Researcher: The target is the mannitol operon repressor from Vibrio, possibly a single domain of it.
Target sequence: MLNQISDADFHSALDNEDELGSVIRVHLHIEYYVNELLKLLAVEPQSILSMKLDYSSKLDLLVALGVDEQTKPMLLQLGRLRNKFAHDLGYQLNNDNVGALYDKLPSAQKQLLHTCYKKVSCKSDGVNDKSYAALLPKSKFTLIAIVIRRHLITLVEKIDGQLVLEKIV
Starting minibinder, our first baseline: MSSERSLYTFLDRLAKPASKAFIYAVALIKVRDSDYSEEEKERIMKRLEEKFREFMKEFEEVLDEA

This is the structural model for those sequences.
Amino acid sequence: MLNQISDADFHSALDNEDELGSVIRVHLHIEYYVNELLKLLAVEPQSILSMKLDYSSKLDLLVALGVDEQTKPMLLQLGRLRNKFAHDLGYQLNNDNVGALYDKLPSAQKQLLHTCYKKVSCKSDGVNDKSYAALLPKSKFTLIAIVIRRHLITLVEKIDGQLVLEKIV
Amino acid sequence: MSSERSLYTFLDRLAKPASKAFIYAVALIKVRDSDYSEEEKERIMKRLEEKFREFMKEFEEVLDEA
Repeated sequence: MLNQISDADFHSALDNEDELGSVIRVHLHIEYYVNELLKLLAVEPQSILSMKLDYSSKLDLLVALGVDEQTKPMLLQLGRLRNKFAHDLGYQLNNDNVGALYDKLPSAQKQLLHTCYKKVSCKSDGVNDKSYAALLPKSKFTLIAIVIRRHLITLVEKIDGQLVLEKIV
Repeated sequence: MSSERSLYTFLDRLAKPASKAFIYAVALIKVRDSDYSEEEKERIMKRLEEKFREFMKEFEEVLDEA
């Protein structure tokens, strides 16, 4: 039942939070979907949940349970960002650390980001001439976070059987 | 402020059908490269292509609403 409210909560984390608040809350939303994937993939979901695994161990387990290994680097990098913000009072988003997150996206997610941004910027007043590269670091982070979250939601829907697919094997 | 929120919301609305279309695009490649017979490939790929086009149509509809 909580899943239907998550979009509004996620967008709230993007709108009115400083960089620290945005990074922490984005990570919490992403980990929520990591947990949902684990529950769908596990034979005994409560056994996994009771282990109280840390985030990186959850990502390792997702790959072990069949999630495409290309998914892990971007999620792991997001966790590194969260850890930097949690332990360094002066830490800020900049082009270097957002670029490191971007570099961990699979090529398909990079393409999706730029295709969607190009279409949106063409429709929005005042942004027609602004490339993704020219955006502020927090804005780049926000767009990346949206793309990562949508990928995880779509994976949940695929594994839960909500997307109509022929059996491939 | 207000235009930036609209930007993120609009991008998320586009990313939703685009992410689903991507799932079908990947499935099409996997079927193409599979050991299925040519008759099964044609049948399965036709169905997957229909789903891909469905989500690309949704993508275009979101664009047109803006």
Every structure and binding outcome discussed here is computed; no laboratory affinity measurement backs any of them. In the first round the mutations are E4→Q + L11→R, both in the binder's helix 1. What do they do?

Modeller: The double mutant is predicted to bind far more weakly, so the baseline stands. In it, E4 hydrogen-bonds to the target's S139, while L11 lies against the target's C116, Y117, L143 and I146. The variant has no reliably predicted pose, so its new contacts can't be read. A likely reason is that R11 brings charge to a mostly apolar patch, though E4→Q changes at the same time.

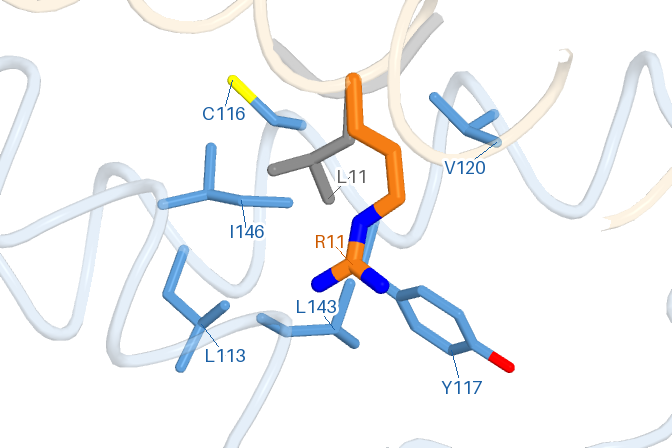
L11→R laid onto the earlier pose, with the old side chain gray, the new one orange and target residues including C116, Y117, L143 and I146 blue. In every panel, a dashed line is a polar contact in that particular model; only those that persist from model to model count as bonds in the text.

Researcher: Next, L11→K + F22→I + A66→E. The first two are in helix 1, the third at the C-terminal end. How does the trio compare?

Modeller: It is inferior by a wide margin, and the baseline is kept. Again the binder isn't placed dependably. Before the change, L11 has its apolar contacts, F22 touches the target's A108, and A66 only grazes K123. Lysine at 11 probably suits that greasy surface as poorly as arginine, but the round can't separate the three mutations.

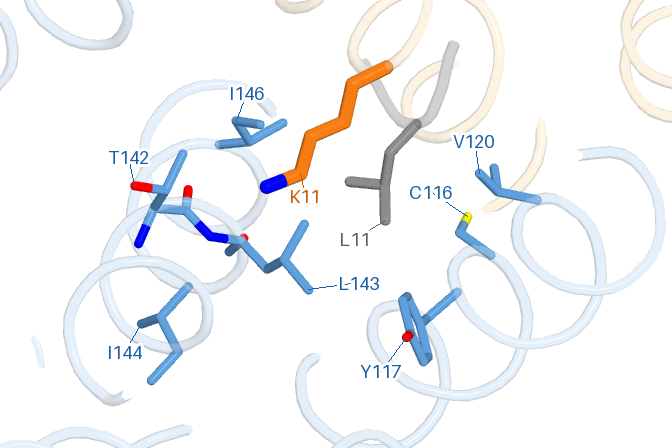
L11→K laid onto the earlier pose, near target residues C116, Y117, L143 and I146.

Researcher: Now R5→E + K16→G + A27→W, all along helix 1. What happens to the contacts?

Modeller: Predicted binding drops sharply, and none of the three is adopted. R5 makes a salt bridge with the target's D15; E5 sits near that same aspartate with like charge, which probably repels. K16 rests on the target's R150, and G16 nearly loses that contact. W27 gains K158 and L165, but the binder's I23 loses L163 and L165, and its Y24 loses V164. Which mutation costs most is unresolved.

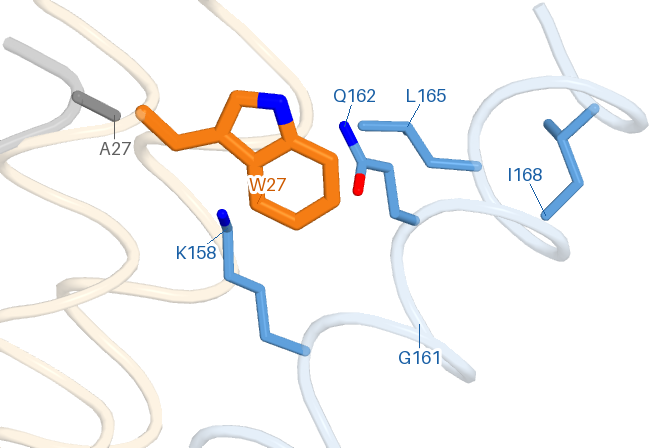
A27→W beside target residues K158, L165 and I168.

Researcher: Take D12→K + R47→K + A66→L. D12 is in helix 1, R47 in helix 2 and A66 at the C-terminal end. Where does that leave the design?

Modeller: Far behind the baseline, which remains unchanged. D12 has a salt bridge to the target's R150 and a hydrogen bond to H11, despite D7 being close by with the same charge. R47 pairs with the target's E166. No trustworthy pose emerges for the variant. Reversing the charge at 12 plausibly sets lysine against R150, but the other two mutations may contribute.

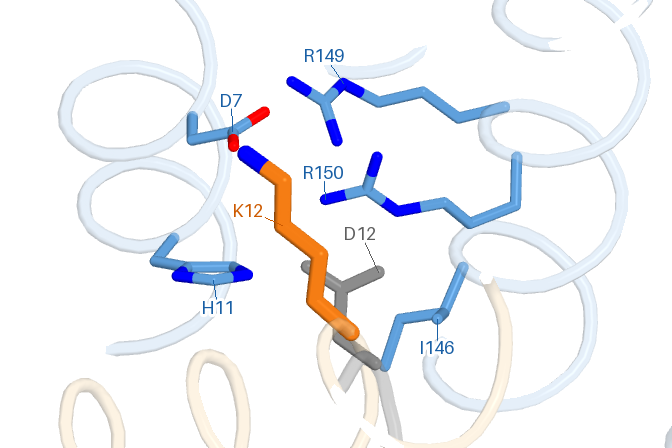
D12→K laid onto the earlier pose, near target residues D7, H11, R149 and R150.

Researcher: Two helix 2 mutations next: K51→Q + L63→F. Does the larger ring at 63 matter?

Modeller: The pair scores about level with the baseline, so neither is carried forward. F63 keeps L63's contact with the target's K119 and its backbone hydrogen bond to K123, and adds side-chain contact with C122 and K123. Q51 settles against V164, which K51 scarcely reaches. Elsewhere, S19, K20 and V31 lose contacts with T154, L163 and I168. Those losses may offset the gains.

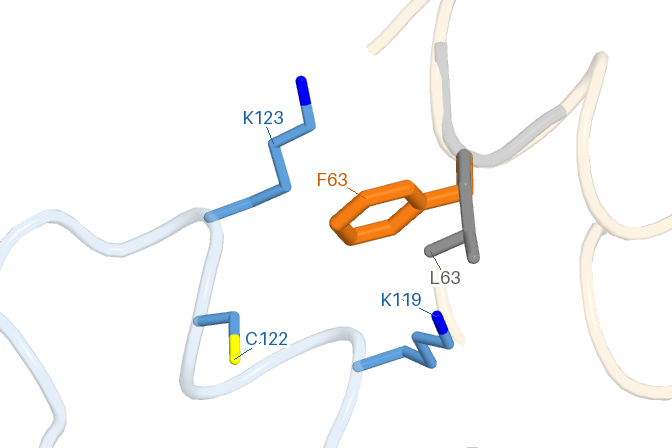
L63→F beside target residues K119, C122 and K123.

Researcher: How about I23→W + V31→K, both in helix 1?

Modeller: This pair is predicted to bind much more weakly; the baseline holds. I23 nestles among the target's T154, K158, L163 and L165, and V31 meets I168. The mutant's pose is too uncertain to show what replaces them. Tryptophan may be too bulky for the space isoleucine fills, and lysine gives up an apolar contact, but the two effects aren't separated.

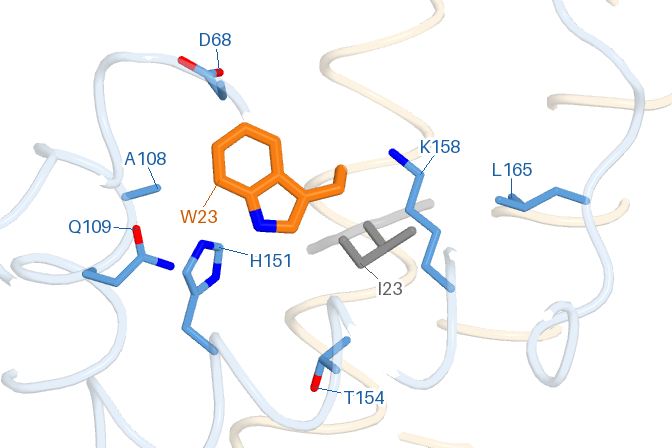
I23→W laid onto the earlier pose, near target residues T154, K158 and L165.

Researcher: Consider three smaller changes in helix 1: L7→V + I23→V + Y24→F. What do they cost or gain?

Modeller: There is no meaningful difference, and the baseline keeps its original residues. V7 still touches the target's V120 but gives up Y117. V23 loses T154 while holding K158, L163 and L165. F24 stays against V164 and L165 without tyrosine's hydrogen bond to the V164 backbone. Since all three remain apolar or aromatic, most of the contact surface probably survives.

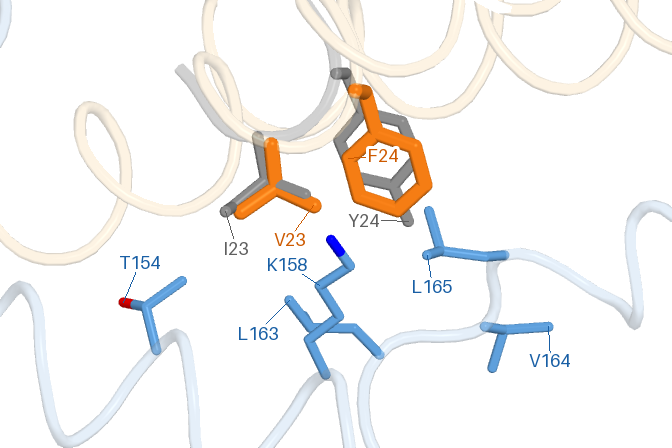
I23→V and Y24→F beside target residues T154, K158, L163, V164 and L165.

Researcher: The next round has F22→Y in helix 1 + A66→Y at the C-terminal end. What is the verdict?

Modeller: This one is superior by the score, and both mutations enter the baseline. The contacts don't say why: Y22 meets the target's A108 just as F22 does, Y66 only grazes K123 as A66 does, and V31 even loses I168. Nor can the improvement be assigned to one tyrosine.

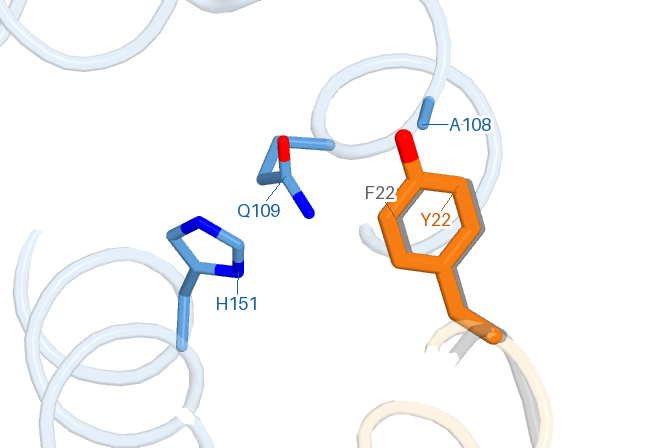
F22→Y beside target residues A108, Q109 and H151.

Researcher: With Y22 and Y66 in place, try Y8→F in helix 1 + I44→V in helix 2. Does losing the hydroxyl at 8 show?

Modeller: Not in the ranking, which is essentially unchanged, so Y8 and I44 stay. F8 loses tyrosine's hydrogen bond to the target's S139 and its contact with I146, but still lies against S139, T142 and L143. V44 keeps I44's contacts with E166 and I168. The retained aromatic ring may account for much of the tolerance at 8.

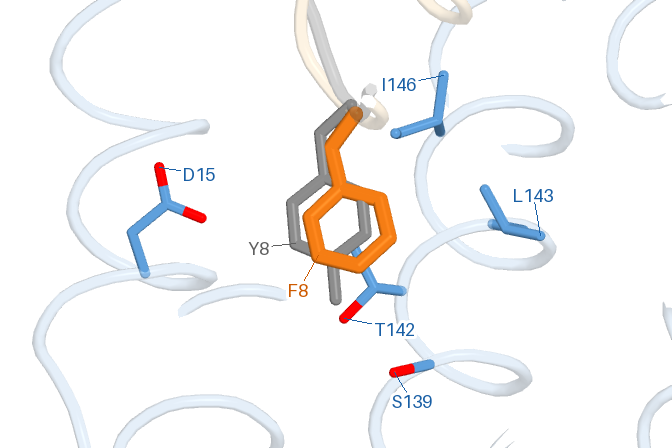
Y8→F beside target residues S139, T142, L143 and I146.

Researcher: Now R5→L in helix 1 + L63→W in helix 2 + Y66→T at the C-terminal end. How do these fare together?

Modeller: They are predicted to bind more tightly than the baseline, and all three are carried forward. L5 gives up arginine's salt bridge with the target's D15 but touches H11, S12 and D15. W63 reaches T115 as well as K119, and T66 contacts K119 and K123, with a backbone hydrogen bond to K123. Broader contact may outweigh the lost charge pair, but no single mutation can claim the gain.

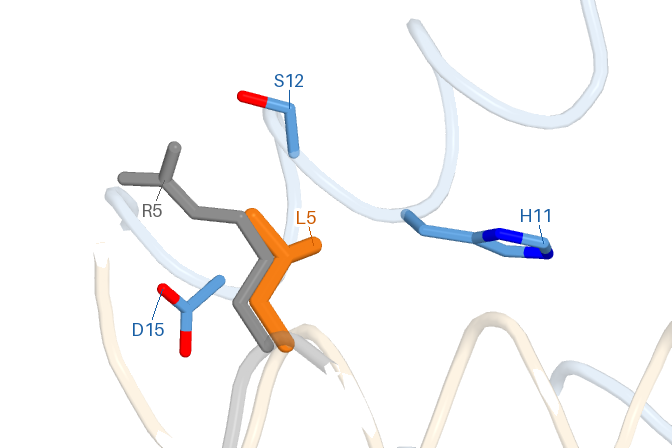
R5→L beside target residues H11, S12 and D15.

Researcher: On that new baseline, what about I23→V in helix 1 + E65→D in helix 2?

Modeller: The score barely distinguishes this variant from the baseline, which is retained. V23 loses the target's T154 but holds K158, L163 and L165. Position 65 has no steady target contact with either acid. The shorter apolar side chain at 23 probably preserves enough of the contact.

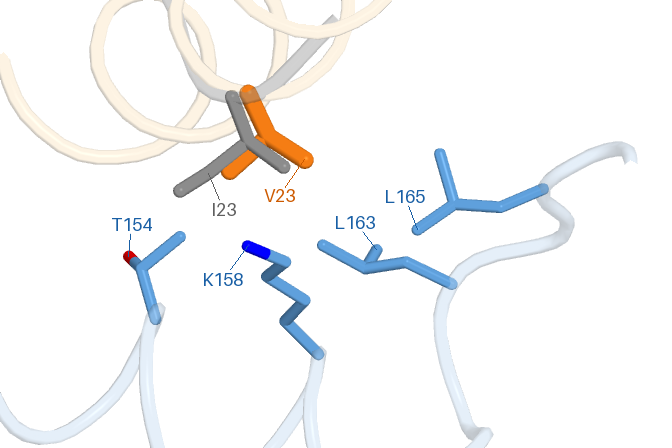
I23→V beside target residues T154, K158, L163 and L165.

Researcher: Back in helix 1, the mutations are A18→E + K20→L. What follows?

Modeller: A large predicted loss, so A18 and K20 remain. A18 sits at the edge of the target's L112, and K20 lies along L163. The variant's placement is too doubtful to describe new contacts. E18 may be unfavorable because it brings charge near a leucine, but the round doesn't test it apart from K20→L.

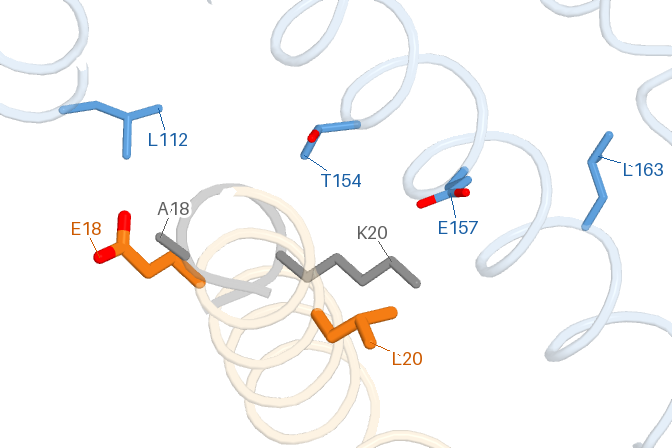
A18→E and K20→L near target residues L112, T154, E157 and L163.

Researcher: Then L7→M in helix 1 + Y36→L in the loop between the helices + T66→Y at the C-terminal end. Any shift?

Modeller: None worth counting; the baseline stays put. M7 retains L7's contacts with the target's Y117, V120 and L143, and L36 still meets I168. Y66 keeps K123 but drops K119 and the backbone hydrogen bond. At 7 and 36, one apolar contact replaces another, which fits the small effect.

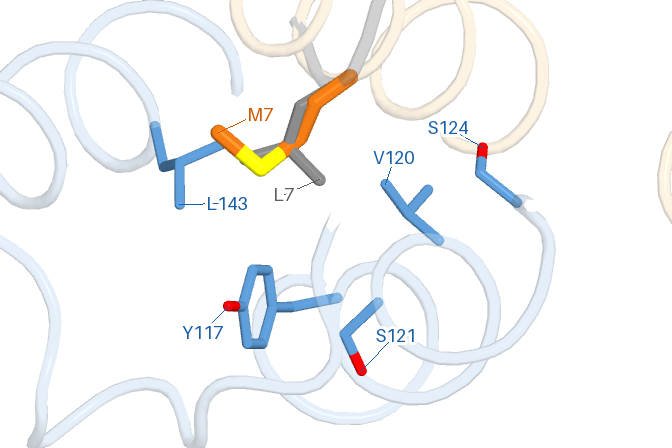
L7→M beside target residues Y117, V120 and L143.

Researcher: What if position 7 becomes aromatic and position 23 polar: L7→F + I23→N?

Modeller: That combination is far inferior, and neither mutation is kept. F7 still touches the target's Y117 and V120, but exchanges L143 for S121 and N128. N23 retains only T154, losing K158, L163 and L165, although nearby S19 gains hydrogen bonds to T154 and the R150 backbone. A polar side chain at 23 is a plausible liability, but F7 could share the blame.

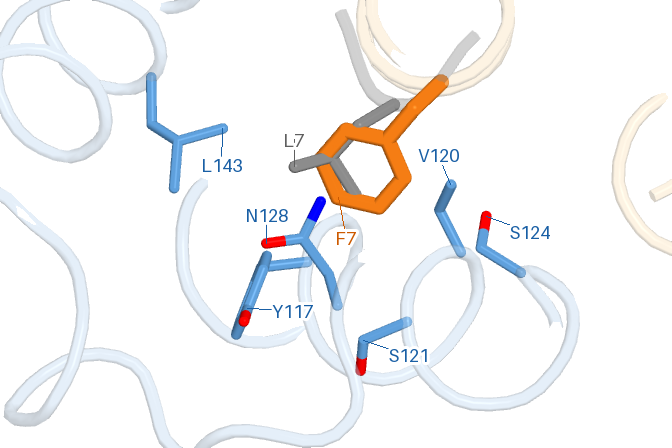
L7→F beside target residues Y117, V120, S121, N128 and L143.

Researcher: Next come Y8→K in helix 1 + F59→L + E65→K in helix 2. What does the prediction say?

Modeller: Much weaker binding, with no dependable pose, so the baseline is unaltered. There, Y8 contacts the target's H11, D15, T142, L143 and I146; F59 only skims C116, and E65 has no steady contact. Lysine lacks tyrosine's aromatic ring, a likely drawback at 8, but all three mutations arrive together.

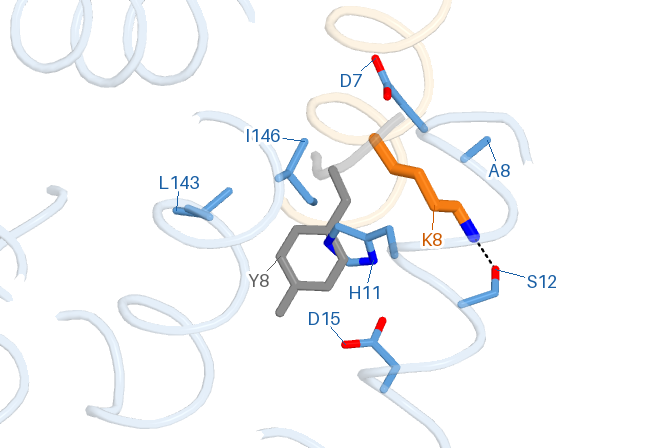
Y8→K near target residues H11, D15, L143 and I146.

Researcher: Another trio: F10→I + L11→R in helix 1, with K51→R in helix 2. How does it rank?

Modeller: Well below the baseline, which survives intact. F10 lies on the target's V120, L11 on C116, Y117, L143 and I146, and K51 is only marginally near V164. Once more the mutant can't be placed with confidence. Arginine's charge at 11 is again the likeliest problem, without being isolated.

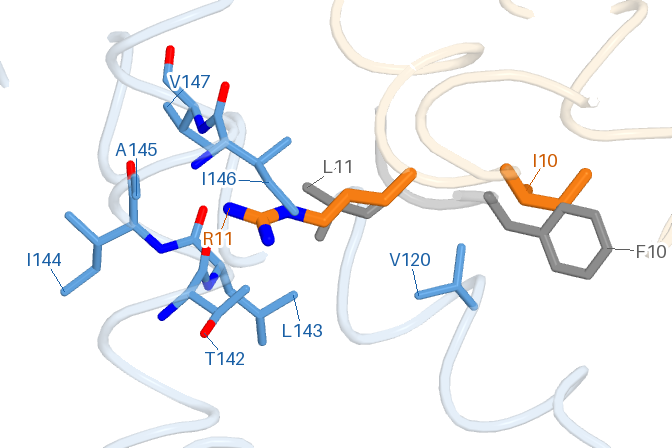
F10→I and L11→R laid onto the earlier pose, near target residues V120, L143 and I146.

Researcher: Three more in helix 1: E4→D + K20→L + K30→Y. Is the shorter acid at 4 enough?

Modeller: The trio is predicted to bind more weakly, though not drastically so, and is set aside. D4 keeps the hydrogen bond to the target's S139 and adds a backbone one to D15, while the binder's L5 loses D15. L20 trades L163 for T154. Y30 has no steady contact, whereas K30 sits near like-charged K158. These mixed changes don't clearly explain the loss.

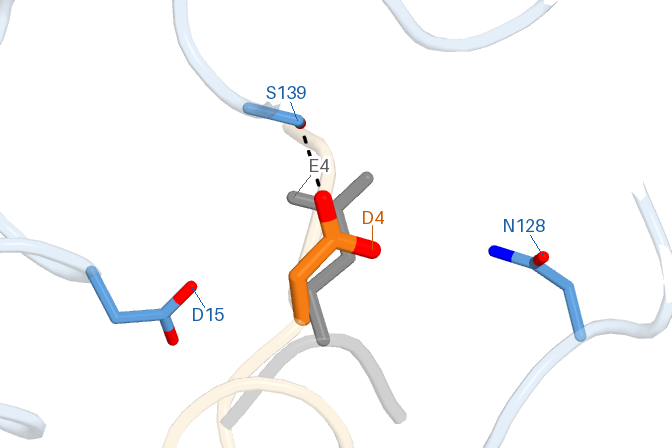
E4→D beside target residues D15, N128 and S139.

Researcher: Now Y24→G in helix 1 + L48→V + W63→E in helix 2. What is lost?

Modeller: A great deal, by the score, and the baseline is unchanged. G24 has no side chain to replace Y24's contacts with the target's V164 and L165 or its hydrogen bond to the V164 backbone. V48 loses L48's slight touch on L165. E63 gains a salt bridge with K119 but no longer reaches T115. Removing the tyrosine probably hurts, but W63→E may too.

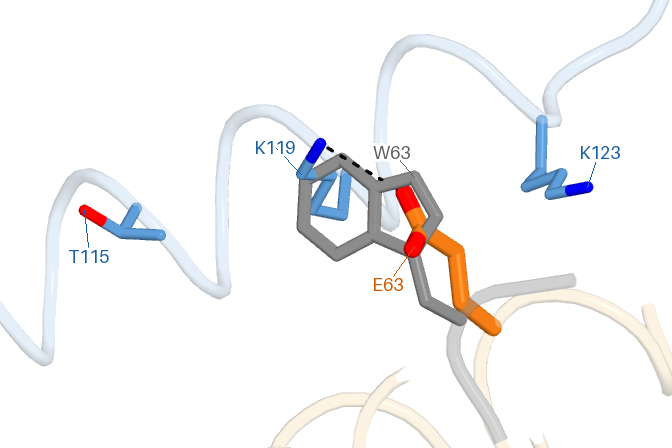
W63→E beside target residues T115, K119 and K123.

Researcher: And E4→R + L5→K, neighbors near the start of helix 1?

Modeller: The pair is inferior to the baseline, so E4 and L5 stay. R4 loses the hydrogen bond to the target's S139 and merely skims it and D15. K5 has only a faint contact with D15, where L5 also touches H11 and S12. Positive charge near D15 might look helpful, yet no salt bridge appears in the model; the lost contacts plausibly matter more.

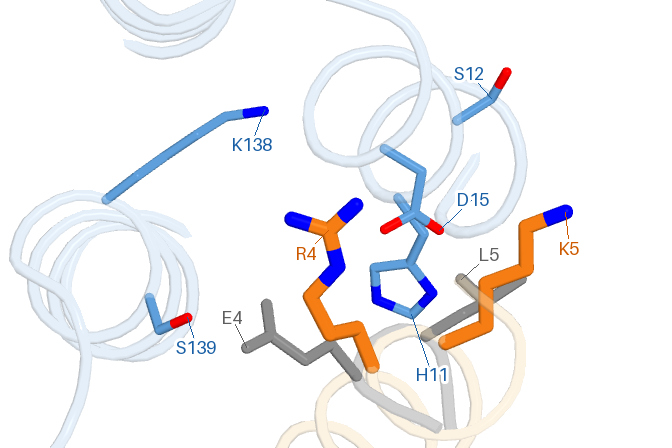
E4→R and L5→K near target residues H11, S12, D15 and S139.

Researcher: Which design stands as the overall best, and how does it differ from the start?

Modeller: The one carrying R5→L + F22→Y + L63→W + A66→T, predicted to bind more tightly than the starting design.
Best design: MSSELSLYTFLDRLAKPASKAYIYAVALIKVRDSDYSEEEKERIMKRLEEKFREFMKEFEEVWDET

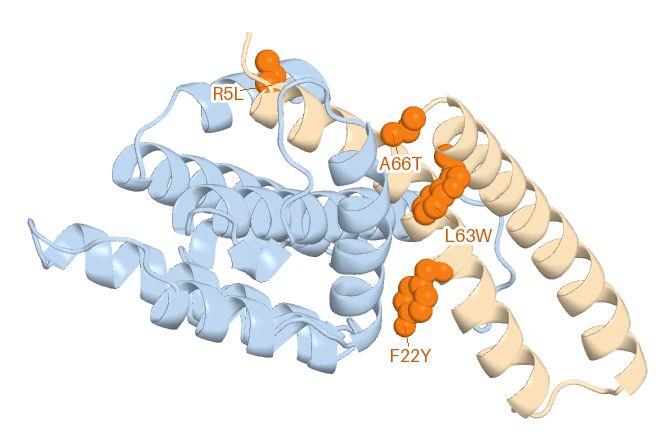
The whole final complex, with the target pale blue, the binder pale orange and the changed side chains as orange spheres.

Researcher: What, then, does this target want from a binder?

Modeller: The predictions favor an apolar face on helix 1. Keep leucine at 11 against C116, Y117, L143 and I146: every variant with lysine or arginine there falls far behind, though always alongside other mutations. Position 7 accepts leucine, valine or methionine; phenylalanine is doubtful. Position 23 suits isoleucine or valine, while tryptophan and asparagine appear only in much weaker combinations.

An aromatic side chain is the safe choice at 8 and 24, where phenylalanine scores about as well as tyrosine. Avoid lysine at 8 and glycine at 24, with the caution that neither is tested alone.

Polar contacts have their places too. E4 reaches S139, and D12 pairs with R149 and R150, so keeping both acids is sensible. At 5, leucine belongs to an improved combination, while glutamate and lysine occur in losing ones.

At the other end of the interface, W63 and T66 contact K119 and K123. They arrive with L5, so their separate value is unknown; phenylalanine at 63 and tyrosine at 66 also look tolerable. Y22 is likewise favored only as part of a pair. Above all, avoid putting charge into the apolar contacts of helix 1, and don't count on a new salt bridge to repay lost contact.